# Substitutions in a minibinder against an Alcaligenaceae HeH/LEM domain-containing protein

Target, a HeH/LEM domain-containing protein (possibly a single domain of it): MKILYTTKHQDIPAGLSVRNPQYFEKPEQGVKAVYVDGDYPNIVQAYQGLGVDVEVVTIGDAEQAPVDPTDMGLPALRKHLKALGIEFDPKATKDELLALLPPKE

Starting design, an 89-residue minibinder: SLANMSPAQLAERAFMDKIQRFKRTHLMMLSAAADGDTAQARQYLQQAEQLFDELMRFVRENPGYAADGQHLRRKLERAREILARPRNQ

In silico complex, binder last:
């Protein structure tokens, strides 16, 4: 059995069993490969400890990122701020997020 | 819908669609390799490399995606390692 741990439920290749990683408690039996969609080191370590092949995949968040941060969509702007190491309120508006960016000069 | 999108918005949508195609193709490669279907896995890897080259042209023009480009590059490098090693035994 090959397991994909993801919160997505569309566009899954045939031959994979899907599990929600947010409900993970312990590894399953009879698993020969595991694919983890996202940052879930608990799942990776649990299956690696059993000698199961584990690969981290990213099926999620394809975001548009314009060259100018003021033209970014809200998801792309959050990603940009995370890449700069800037913390932000998850409920912040676009204008509030733009105010967190350093001045261009 | 597409009828009201600028050329820049259309280019960005095509880029995002291509990232999704890369991610799916990469997962299909991993799945084929886990089944021991090396020929199919190599075919998927070749497709992922073509998609990556197109994606990196866009990333060079759009630095906000530089981190995504680096993550995709690392996925390809690992995929090449997976397919290069297992046949010596």
């Amino acid at each position: 059995m090959k397991i994909l741990y993801t919160t997505k439920h569309q566009d899954i290749p045939a031959g994979l069993s899907v599990r929600n990683p947010q409900y993970f408690e312990k590894p399953e039996q009879g698993v020969k490969a595991v694919y983890v969609d996202g940052d879930y080191p608990n799942i990776v370590q649990a299956y690696q400890g059993l000698g199961v092949d584990v690969e981290v995949v990213t099926i999620g968040d394809a975001e548009q990122a314009p060259v100018d941060p003021t033209d970014m969509g809200l998801p792309a702007l959050r990603k940009h701020l995370k890449a700069l190491g800037i913390e932000f309120d998850p409920k912040a508006t676009k204008d509030e997020l733009l105010a967190l960016l350093p001045p261009k000069e | 819908s597409l009828a009201n999108m600028s050329p820049a918005q259309l280019a960005e949508r095509a880029f995002m669609d291509k990232i999704q195609r890369f991610k799916r193709t990469h997962l299909m490669m991993l799945s084929a390799a886990a089944d021991g279907d090396t020929a199919q896995a190599r075919q998927y890897l070749q497709q992922a490399e073509q998609l990556f080259d197109e994606l990196m042209r866009f990333v060079r023009e759009n630095p906000g995606y530089a981190a995504d480009g680096q993550h995709l590059r690392r996925k390809l490098e690992r995929a090449r390692e997976i397919l290069a090693r297992p046949r010596n035994q």

The site spans the target's strands and their neighbouring loops. Binder helix 1 lies across target Pro13, Leu16 and Tyr35, reaching Lys2 and Lys32 in one direction and the loop around Ile59 in the other. Binder helix 3 meets the strand carrying target Glu55 and Val56.

All structures and effects are computed predictions, not measurements. Each variant is built on and compared with the reference, the best design so far. Substitutions are always in the binder, and target residues are identified as such.

## 1. Ala33→Arg

Ala33→Arg, in helix 1, leaves predicted affinity about the same. Alanine has no consistent partner, and the longer arginine only grazes target Asp53, while binder Ala34 comes to rest against target Lys2. Placing opposite charges near each other produces no salt bridge in this model, and the starting design remains the reference.

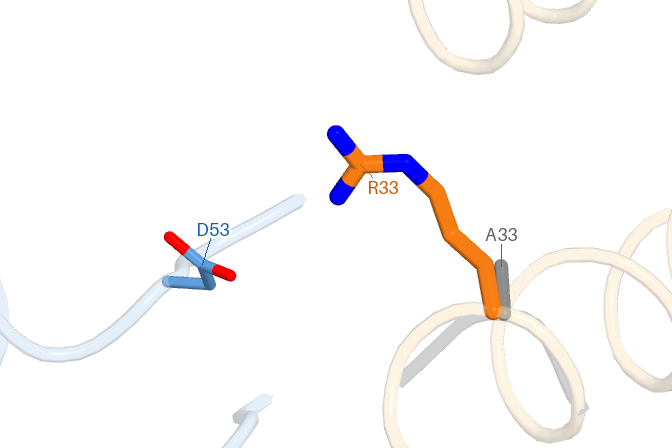
Ala33→Arg near target Asp53, with the old side chain in gray, the new one in orange and the target in blue. These views use one predicted model apiece and draw its polar contacts as dashes; the discussion ignores those that don't recur across predictions.

## 2. Arg13→Leu

With Arg13→Leu, early in helix 1, the modelled interface is essentially unchanged. Neither residue holds a contact with the target, which probably explains why exchanging a charge for a hydrophobic group matters so little.

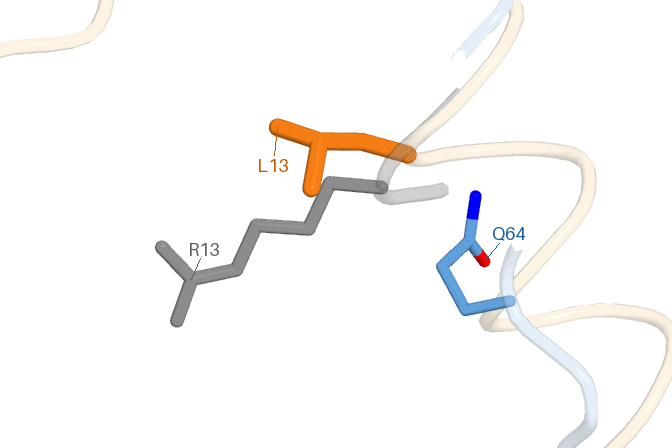
Arg13→Leu, shown with target Gln64.

## 3. Leu27→Met

Leu27→Met, in helix 1, decreases predicted affinity. Leucine sits against a hydrophobic patch formed by target Pro13, Leu16 and Tyr35. Methionine extends to target Val57 and Ile59 but gives up Leu16, and binder Lys23 loses its packing against target Ile59. Hydrophobicity alone seems insufficient: branched leucine may fit this patch better than a longer, more flexible chain.

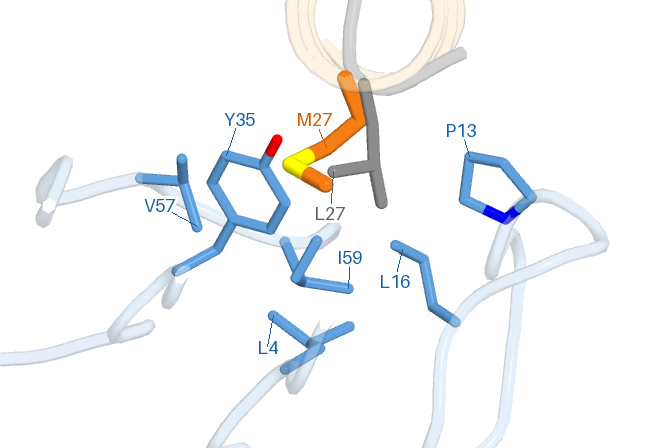
Leu27→Met among target Leu4, Pro13, Leu16, Tyr35, Val57 and Ile59.

## 4. Leu30→Asn

After Leu30→Asn, one helical turn further on, the modelled interface deteriorates sharply. Leucine lies against target Tyr35 and Glu55, and its backbone hydrogen-bonds to that tyrosine. The variant cannot be placed reliably on the target, so its contacts are unknown. A polar amide is plausibly a poor replacement for a nonpolar group covering an aromatic ring.

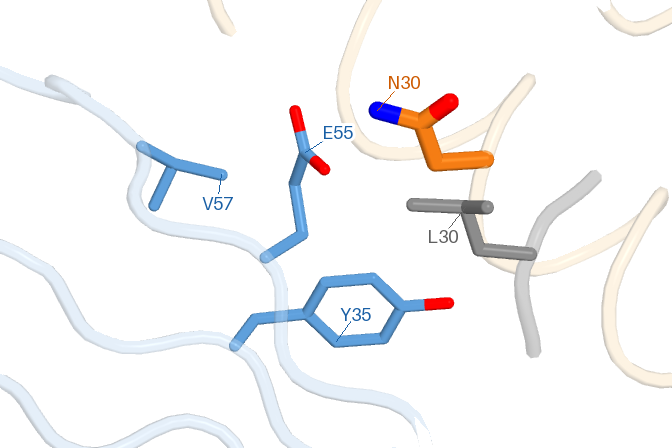
Leu30→Asn with target Tyr35, Glu55 and Val57.

## 5. Lys23→Ala/Met28→Gly

The helix 1 pair Lys23→Ala/Met28→Gly has little effect on predicted affinity. Ala23 still touches target Ile59 but lacks the lysine's contact with target Thr58 and its hydrogen bond to the backbone of target Gly60. Gly28 retains little of the methionine's packing against target Pro13.

The binder shifts, and new hydrogen bonds link its Arg24 to the backbone of target Gln10 and its Ser31 backbone to target Lys2. These may offset the losses. Neither original side chain appears indispensable, but the pair is not carried forward.

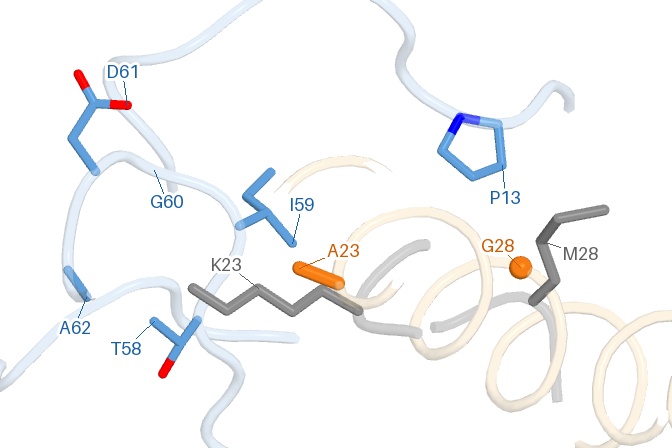
Lys23→Ala/Met28→Gly with target Pro13 and the target segment from Thr58 to Ala62.

## 6. Lys23→Thr/Arg78→Ile

Lys23→Thr/Arg78→Ile, spanning helices 1 and 3, decreases predicted affinity and leaves the binding position uncertain. In the reference, Lys23 meets the target loop from Thr58 to Gly60, and binder Arg78 forms a salt bridge with target Glu55. Isoleucine cannot form that bridge, which is a plausible cause, although the two substitutions are not separated here.

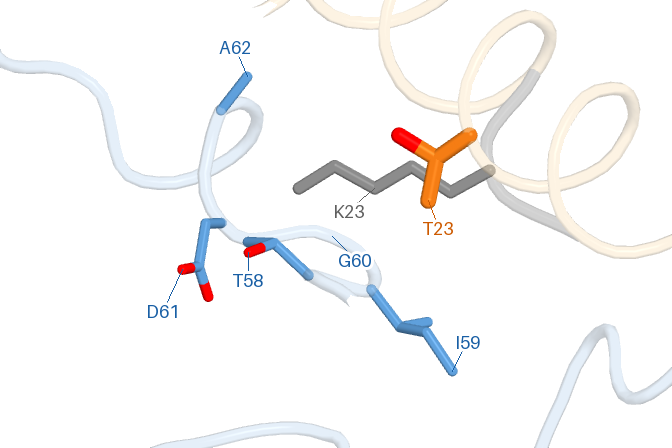
Lys23→Thr beside target Thr58, Ile59, Gly60, Asp61 and Ala62.

## 7. Leu30→Glu/Ala34→Leu

With Leu30→Glu/Ala34→Leu in helix 1, predicted affinity decreases steeply, and no dependable arrangement of the complex emerges. Glutamate would put a negative charge where leucine covers target Tyr35, next to the acidic target Glu55. Leu34 would add bulk where alanine just brushes target Lys2, Lys32, Ala33 and Tyr35. Repulsion, crowding or both could be responsible.

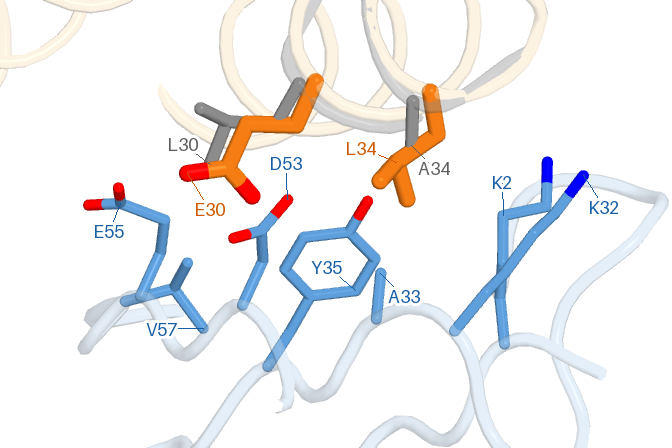
Leu30→Glu/Ala34→Leu superimposed on the reference pose, with target residues including Lys2, Lys32, Tyr35 and Glu55.

## 8. Ser31→Val

Ser31→Val, in helix 1, causes the modelled interface to deteriorate. Serine hydrogen-bonds to target Lys2, whereas valine has no hydroxyl and is bulkier near the backbone. Loss of this small polar group is a likely explanation, but the variant's placement is too uncertain to confirm it.

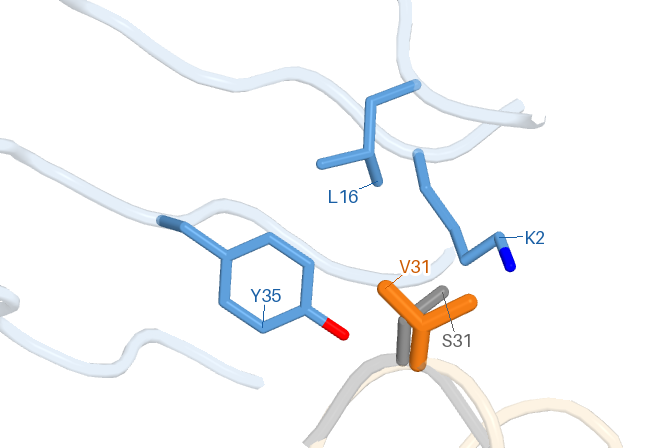
Ser31→Val overlaid on the reference pose, with target Lys2, Leu16 and Tyr35.

## 9. Arg78→Met

Arg78→Met, alone in helix 3, decreases predicted affinity. The salt bridge to target Glu55 gives way to a glancing contact, and the binder shifts. Methionine preserves much of arginine's length without its charge, so the charge appears to matter. This agrees with variant 6, which also puts a neutral residue here.

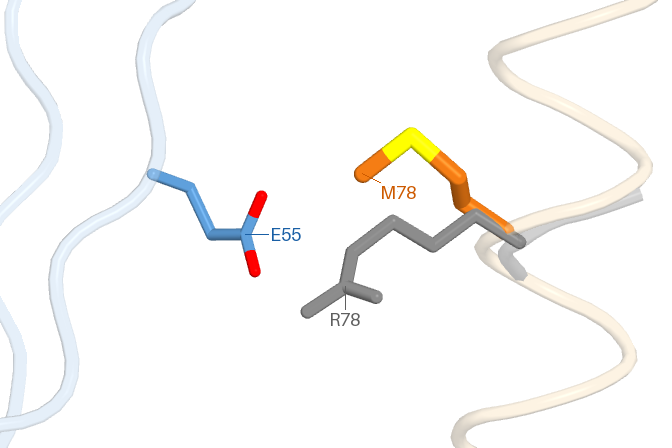
Arg78→Met near target Glu55, with the reference binder superimposed on the new pose.

## 10. Glu61→Gln

Glu61→Gln, in helix 2, leaves the modelled interface about as favorable as before. Neither side chain engages the target consistently, and the negative charge appears to contribute little.

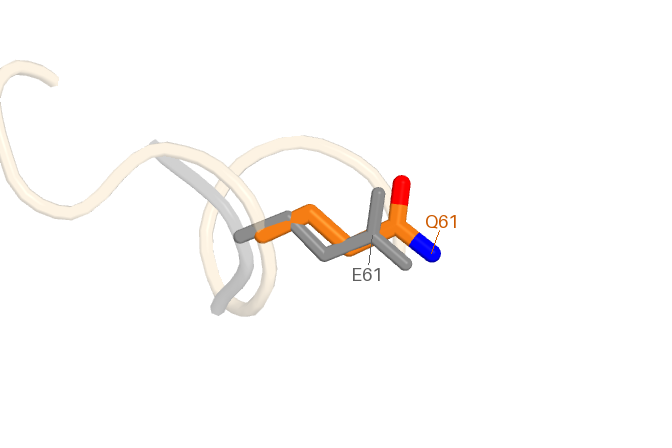
Glu61→Gln with the reference binder overlaid on the new pose and no target residue close enough to draw.

## 11. Ala33→Arg/Lys75→Ile

With Ala33→Arg/Lys75→Ile, predicted affinity increases, and both substitutions enter the reference. In helix 3, the hydrogen bond from Lys75 to the backbone of target Val56 is replaced by a light contact between Ile75 and target Thr58. Arg33 has no stable partner, and binder Ala34 again settles against target Lys2.

Since Ala33→Arg alone is neutral, the gain points to Ile75, by itself or together with Arg33. A nonpolar residue may be easier to accommodate beside this target loop than a charged one, but the contacts do not clearly explain the result.

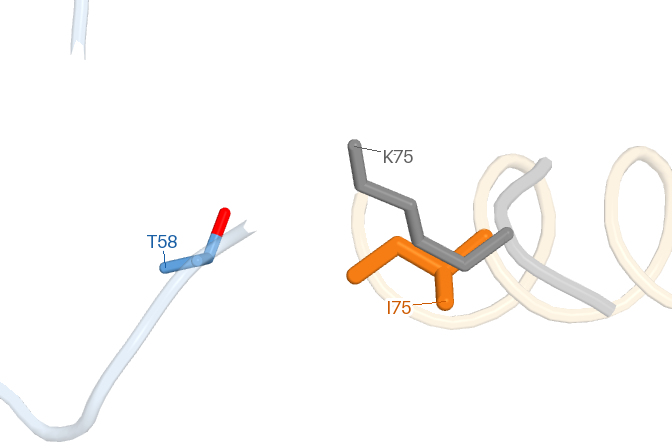
Lys75→Ile near target Thr58, with the previous binder superimposed on the new pose.

## 12. Gln70→Arg

Gln70→Arg, in helix 3, makes no appreciable difference to predicted affinity and is not retained. Position 70 lacks a lasting target contact with either residue. A salt bridge appears elsewhere, between binder Arg33 and target Asp53, without evident net benefit.

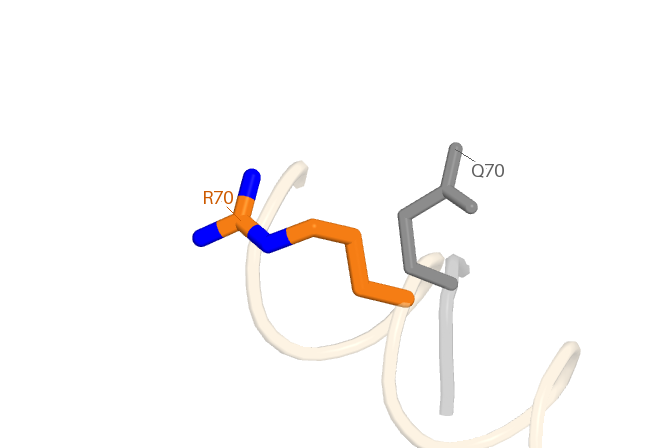
Gln70→Arg, with no target residue near enough to show.

## 13. Leu10→Ile

After Leu10→Ile, near the start of helix 1, predicted affinity holds steady and the reference stands. Neither isomer engages the target, so the altered branching probably has little bearing on the interface.

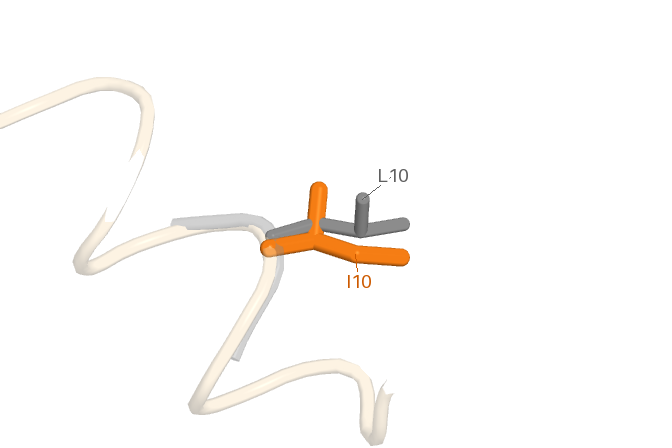
Leu10→Ile with the reference binder overlaid on the new pose and no target residue within drawing range.

## 14. Leu27→Gln/Asp35→Leu

With Leu27→Gln/Asp35→Leu in helix 1, the modelled interface deteriorates severely, and the binder has no well-defined placement. Glutamine introduces a polar group where leucine meets target Pro13 and Tyr35. Leu35 removes the carboxylate that pairs with target Lys2 and Lys32. Both changes seem mismatched to their surroundings, and their shares of the loss cannot be separated.

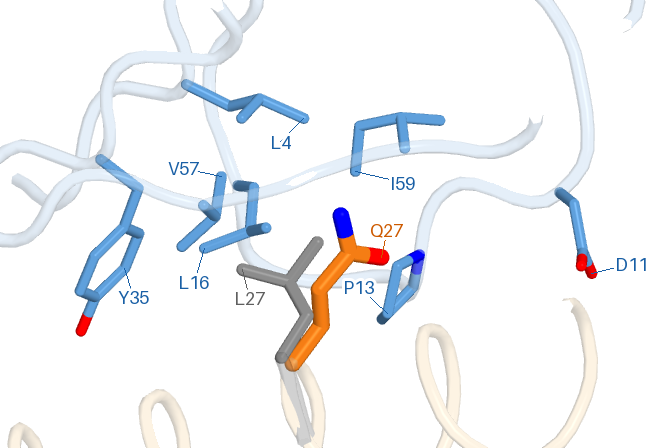
Leu27→Gln superimposed on the reference pose, with target residues including Leu4, Pro13, Leu16, Tyr35 and Ile59.

## 15. Gly64→Asp

Gly64→Asp, in the loop between helices 2 and 3, improves the modelled interface and is carried forward. Glycine has no regular partner, whereas aspartate lies against target Thr93 and Lys94 and hydrogen-bonds to the backbone of the latter. Nearby, binder Asp68 now touches target Gly73 and bonds to the backbone of target Leu74. Binder Arg33 also forms a salt bridge with target Asp53.

That bridge appears without benefit in variant 12, so the loop contacts are the likelier source of the gain. Carboxylates accept hydrogen bonds from backbone amides well, and here they extend the interface to the target's helical region.

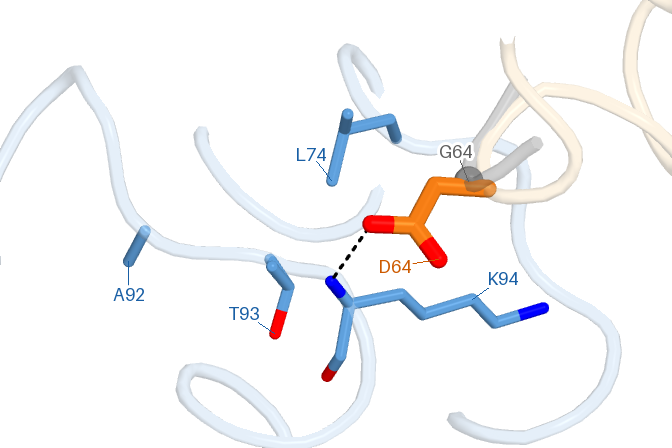
Gly64→Asp with target Leu74, Ala92, Thr93 and Lys94.

## 16. Leu27→Phe/Asp35→Glu

Leu27→Phe/Asp35→Glu produces a large decrease in predicted affinity. Phenylalanine keeps contact with target Leu4, Pro13 and Ile59 but trades target Leu16 and Tyr35 for Gln10 and Ile12. Glu35 touches target Lys2 but lacks aspartate's salt bridges to target Lys2 and Lys32. The binder moves, and its Arg24 loses a hydrogen bond to the backbone of target Asp11.

Each substitution preserves chemical class while adding size, which suggests that this face of helix 1 depends on close geometric fit. Neither is tested alone.

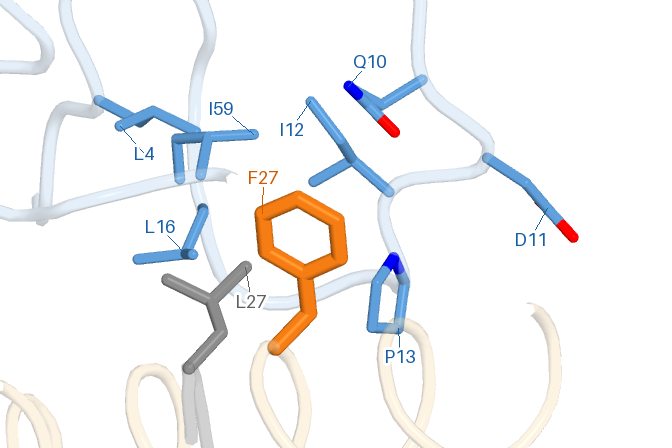
Leu27→Phe among target Leu4, Gln10, Asp11, Ile12, Pro13, Leu16 and Ile59.

## 17. Ser31→Val/Asp64→Gln

With Ser31→Val/Asp64→Gln, the modelled interface deteriorates. Valine rests against target Lys2, Leu16 and Tyr35 but lacks serine's hydrogen bond to the lysine. Gln64 touches target Leu74 in place of Thr93 and Lys94, and the hydrogen bond there is also lost. The result is consistent with the preference for serine in variant 8, although the loop substitution may contribute too.

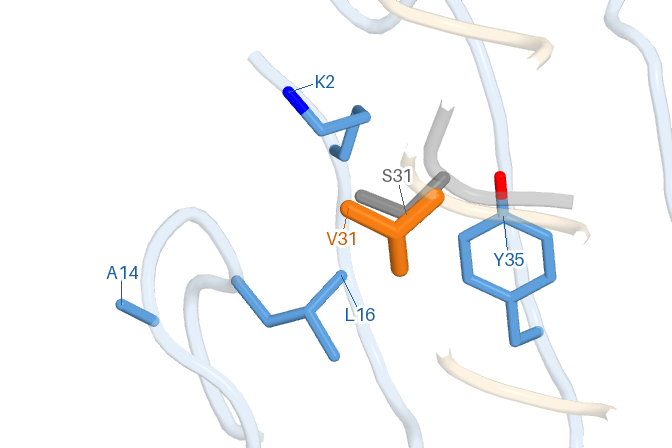
Ser31→Val with target Lys2, Ala14, Leu16 and Tyr35.

## 18. Ala34→Leu

Ala34→Leu on its own greatly decreases predicted affinity. Alanine fits against target Lys2, and leucine additionally reaches target Ala33 and Tyr35, but the binder is displaced. Its Lys23 leaves target Thr58, its Leu30 moves from target Glu55 to Val57, and its Arg33 switches from target Asp53 to Glu55. The space seems too tight for leucine, which may also account for part of the loss in variant 7.

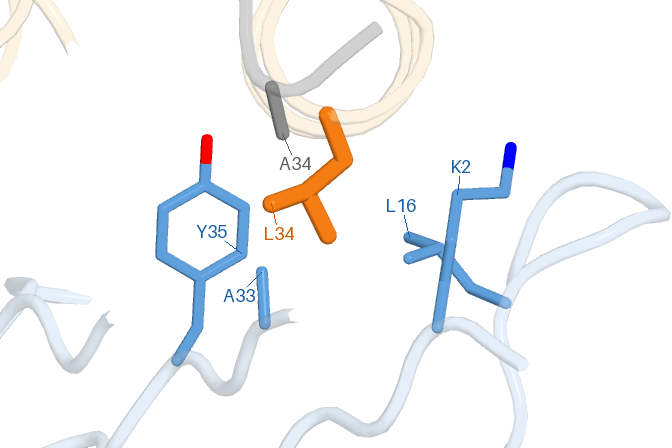
Ala34→Leu beside target Lys2, Leu16, Ala33 and Tyr35.

## 19. His26→Val

His26→Val, in helix 1, increases predicted affinity and joins the reference. Histidine only skims target Val57, and valine is similarly marginal against target Ile59, so direct contact explains little.

The smaller, nonpolar residue may instead let the helix settle more favorably. Binder Lys23 gains a hydrogen bond to the backbone of target Ile59, Ser31 meets target Leu16, and Arg33 hydrogen-bonds to target Tyr35. In exchange, Lys23 and Leu30 lose their packing against target Thr58 and Glu55, respectively.

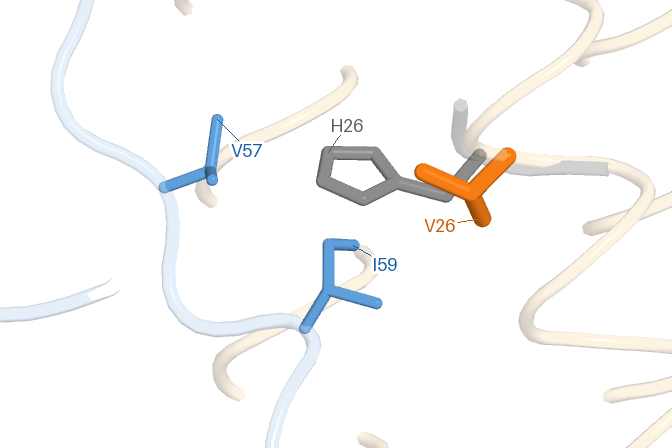
His26→Val near target Val57 and Ile59.

## Final design and target preferences

The best design overall is variant 19, which carries His26→Val/Ala33→Arg/Gly64→Asp/Lys75→Ile. Its predicted affinity is far higher than that of the starting design, and its interface is modelled with confidence.

Final sequence: SLANMSPAQLAERAFMDKIQRFKRTVLMMLSARADGDTAQARQYLQQAEQLFDELMRFVRENPDYAADGQHLRRILERAREILARPRNQ

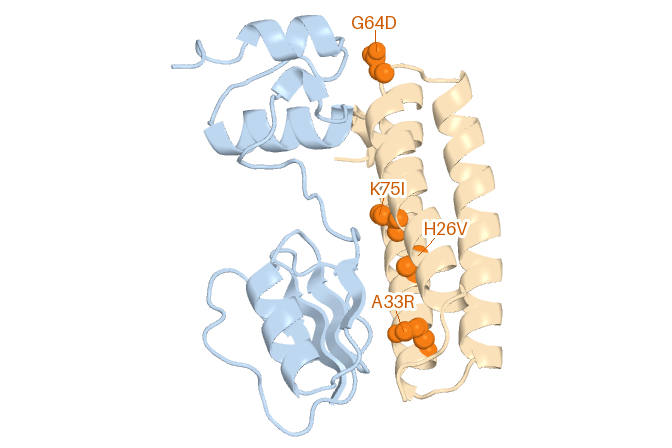
The final complex, with the target in pale blue, the binder in pale orange and side chains that differ from the start as orange spheres.

In this model, binder Asp64 touches target Leu74 instead of Thr93 and Lys94, so the loop's exact partners are uncertain. The target's helical region stays engaged: binder Met16 and Tyr65 meet target Pro75, and binder Glu12 pairs with target Arg78.

The predictions favor a closely fitted hydrophobic centre on helix 1, with Leu27 against target Leu4, Pro13, Leu16 and Ile59, and Leu30 over target Tyr35. Beside target Lys2 they favor small residues: a hydrogen-bonding serine at 31 and an alanine at 34. Complementary charges surround this centre. Binder Asp35 faces target Lys2 and Lys32, though it is only ever changed together with Leu27, and binder Arg78 faces target Glu55. Arg33 reaches target Asp53 and Glu55 in the final model but shows no benefit alone. At the margins, the preferred residues are nonpolar valine at 26 and isoleucine at 75, with aspartate at loop position 64.

The substitutions tried at binder positions 10, 13, 61 and 70 make little difference. The predictions argue against methionine at 27, a polar residue at 30, valine at 31, added bulk at 34 and loss of the positive charge at 78. They also disfavor replacing Leu27 and Asp35 together, even with chemically similar residues.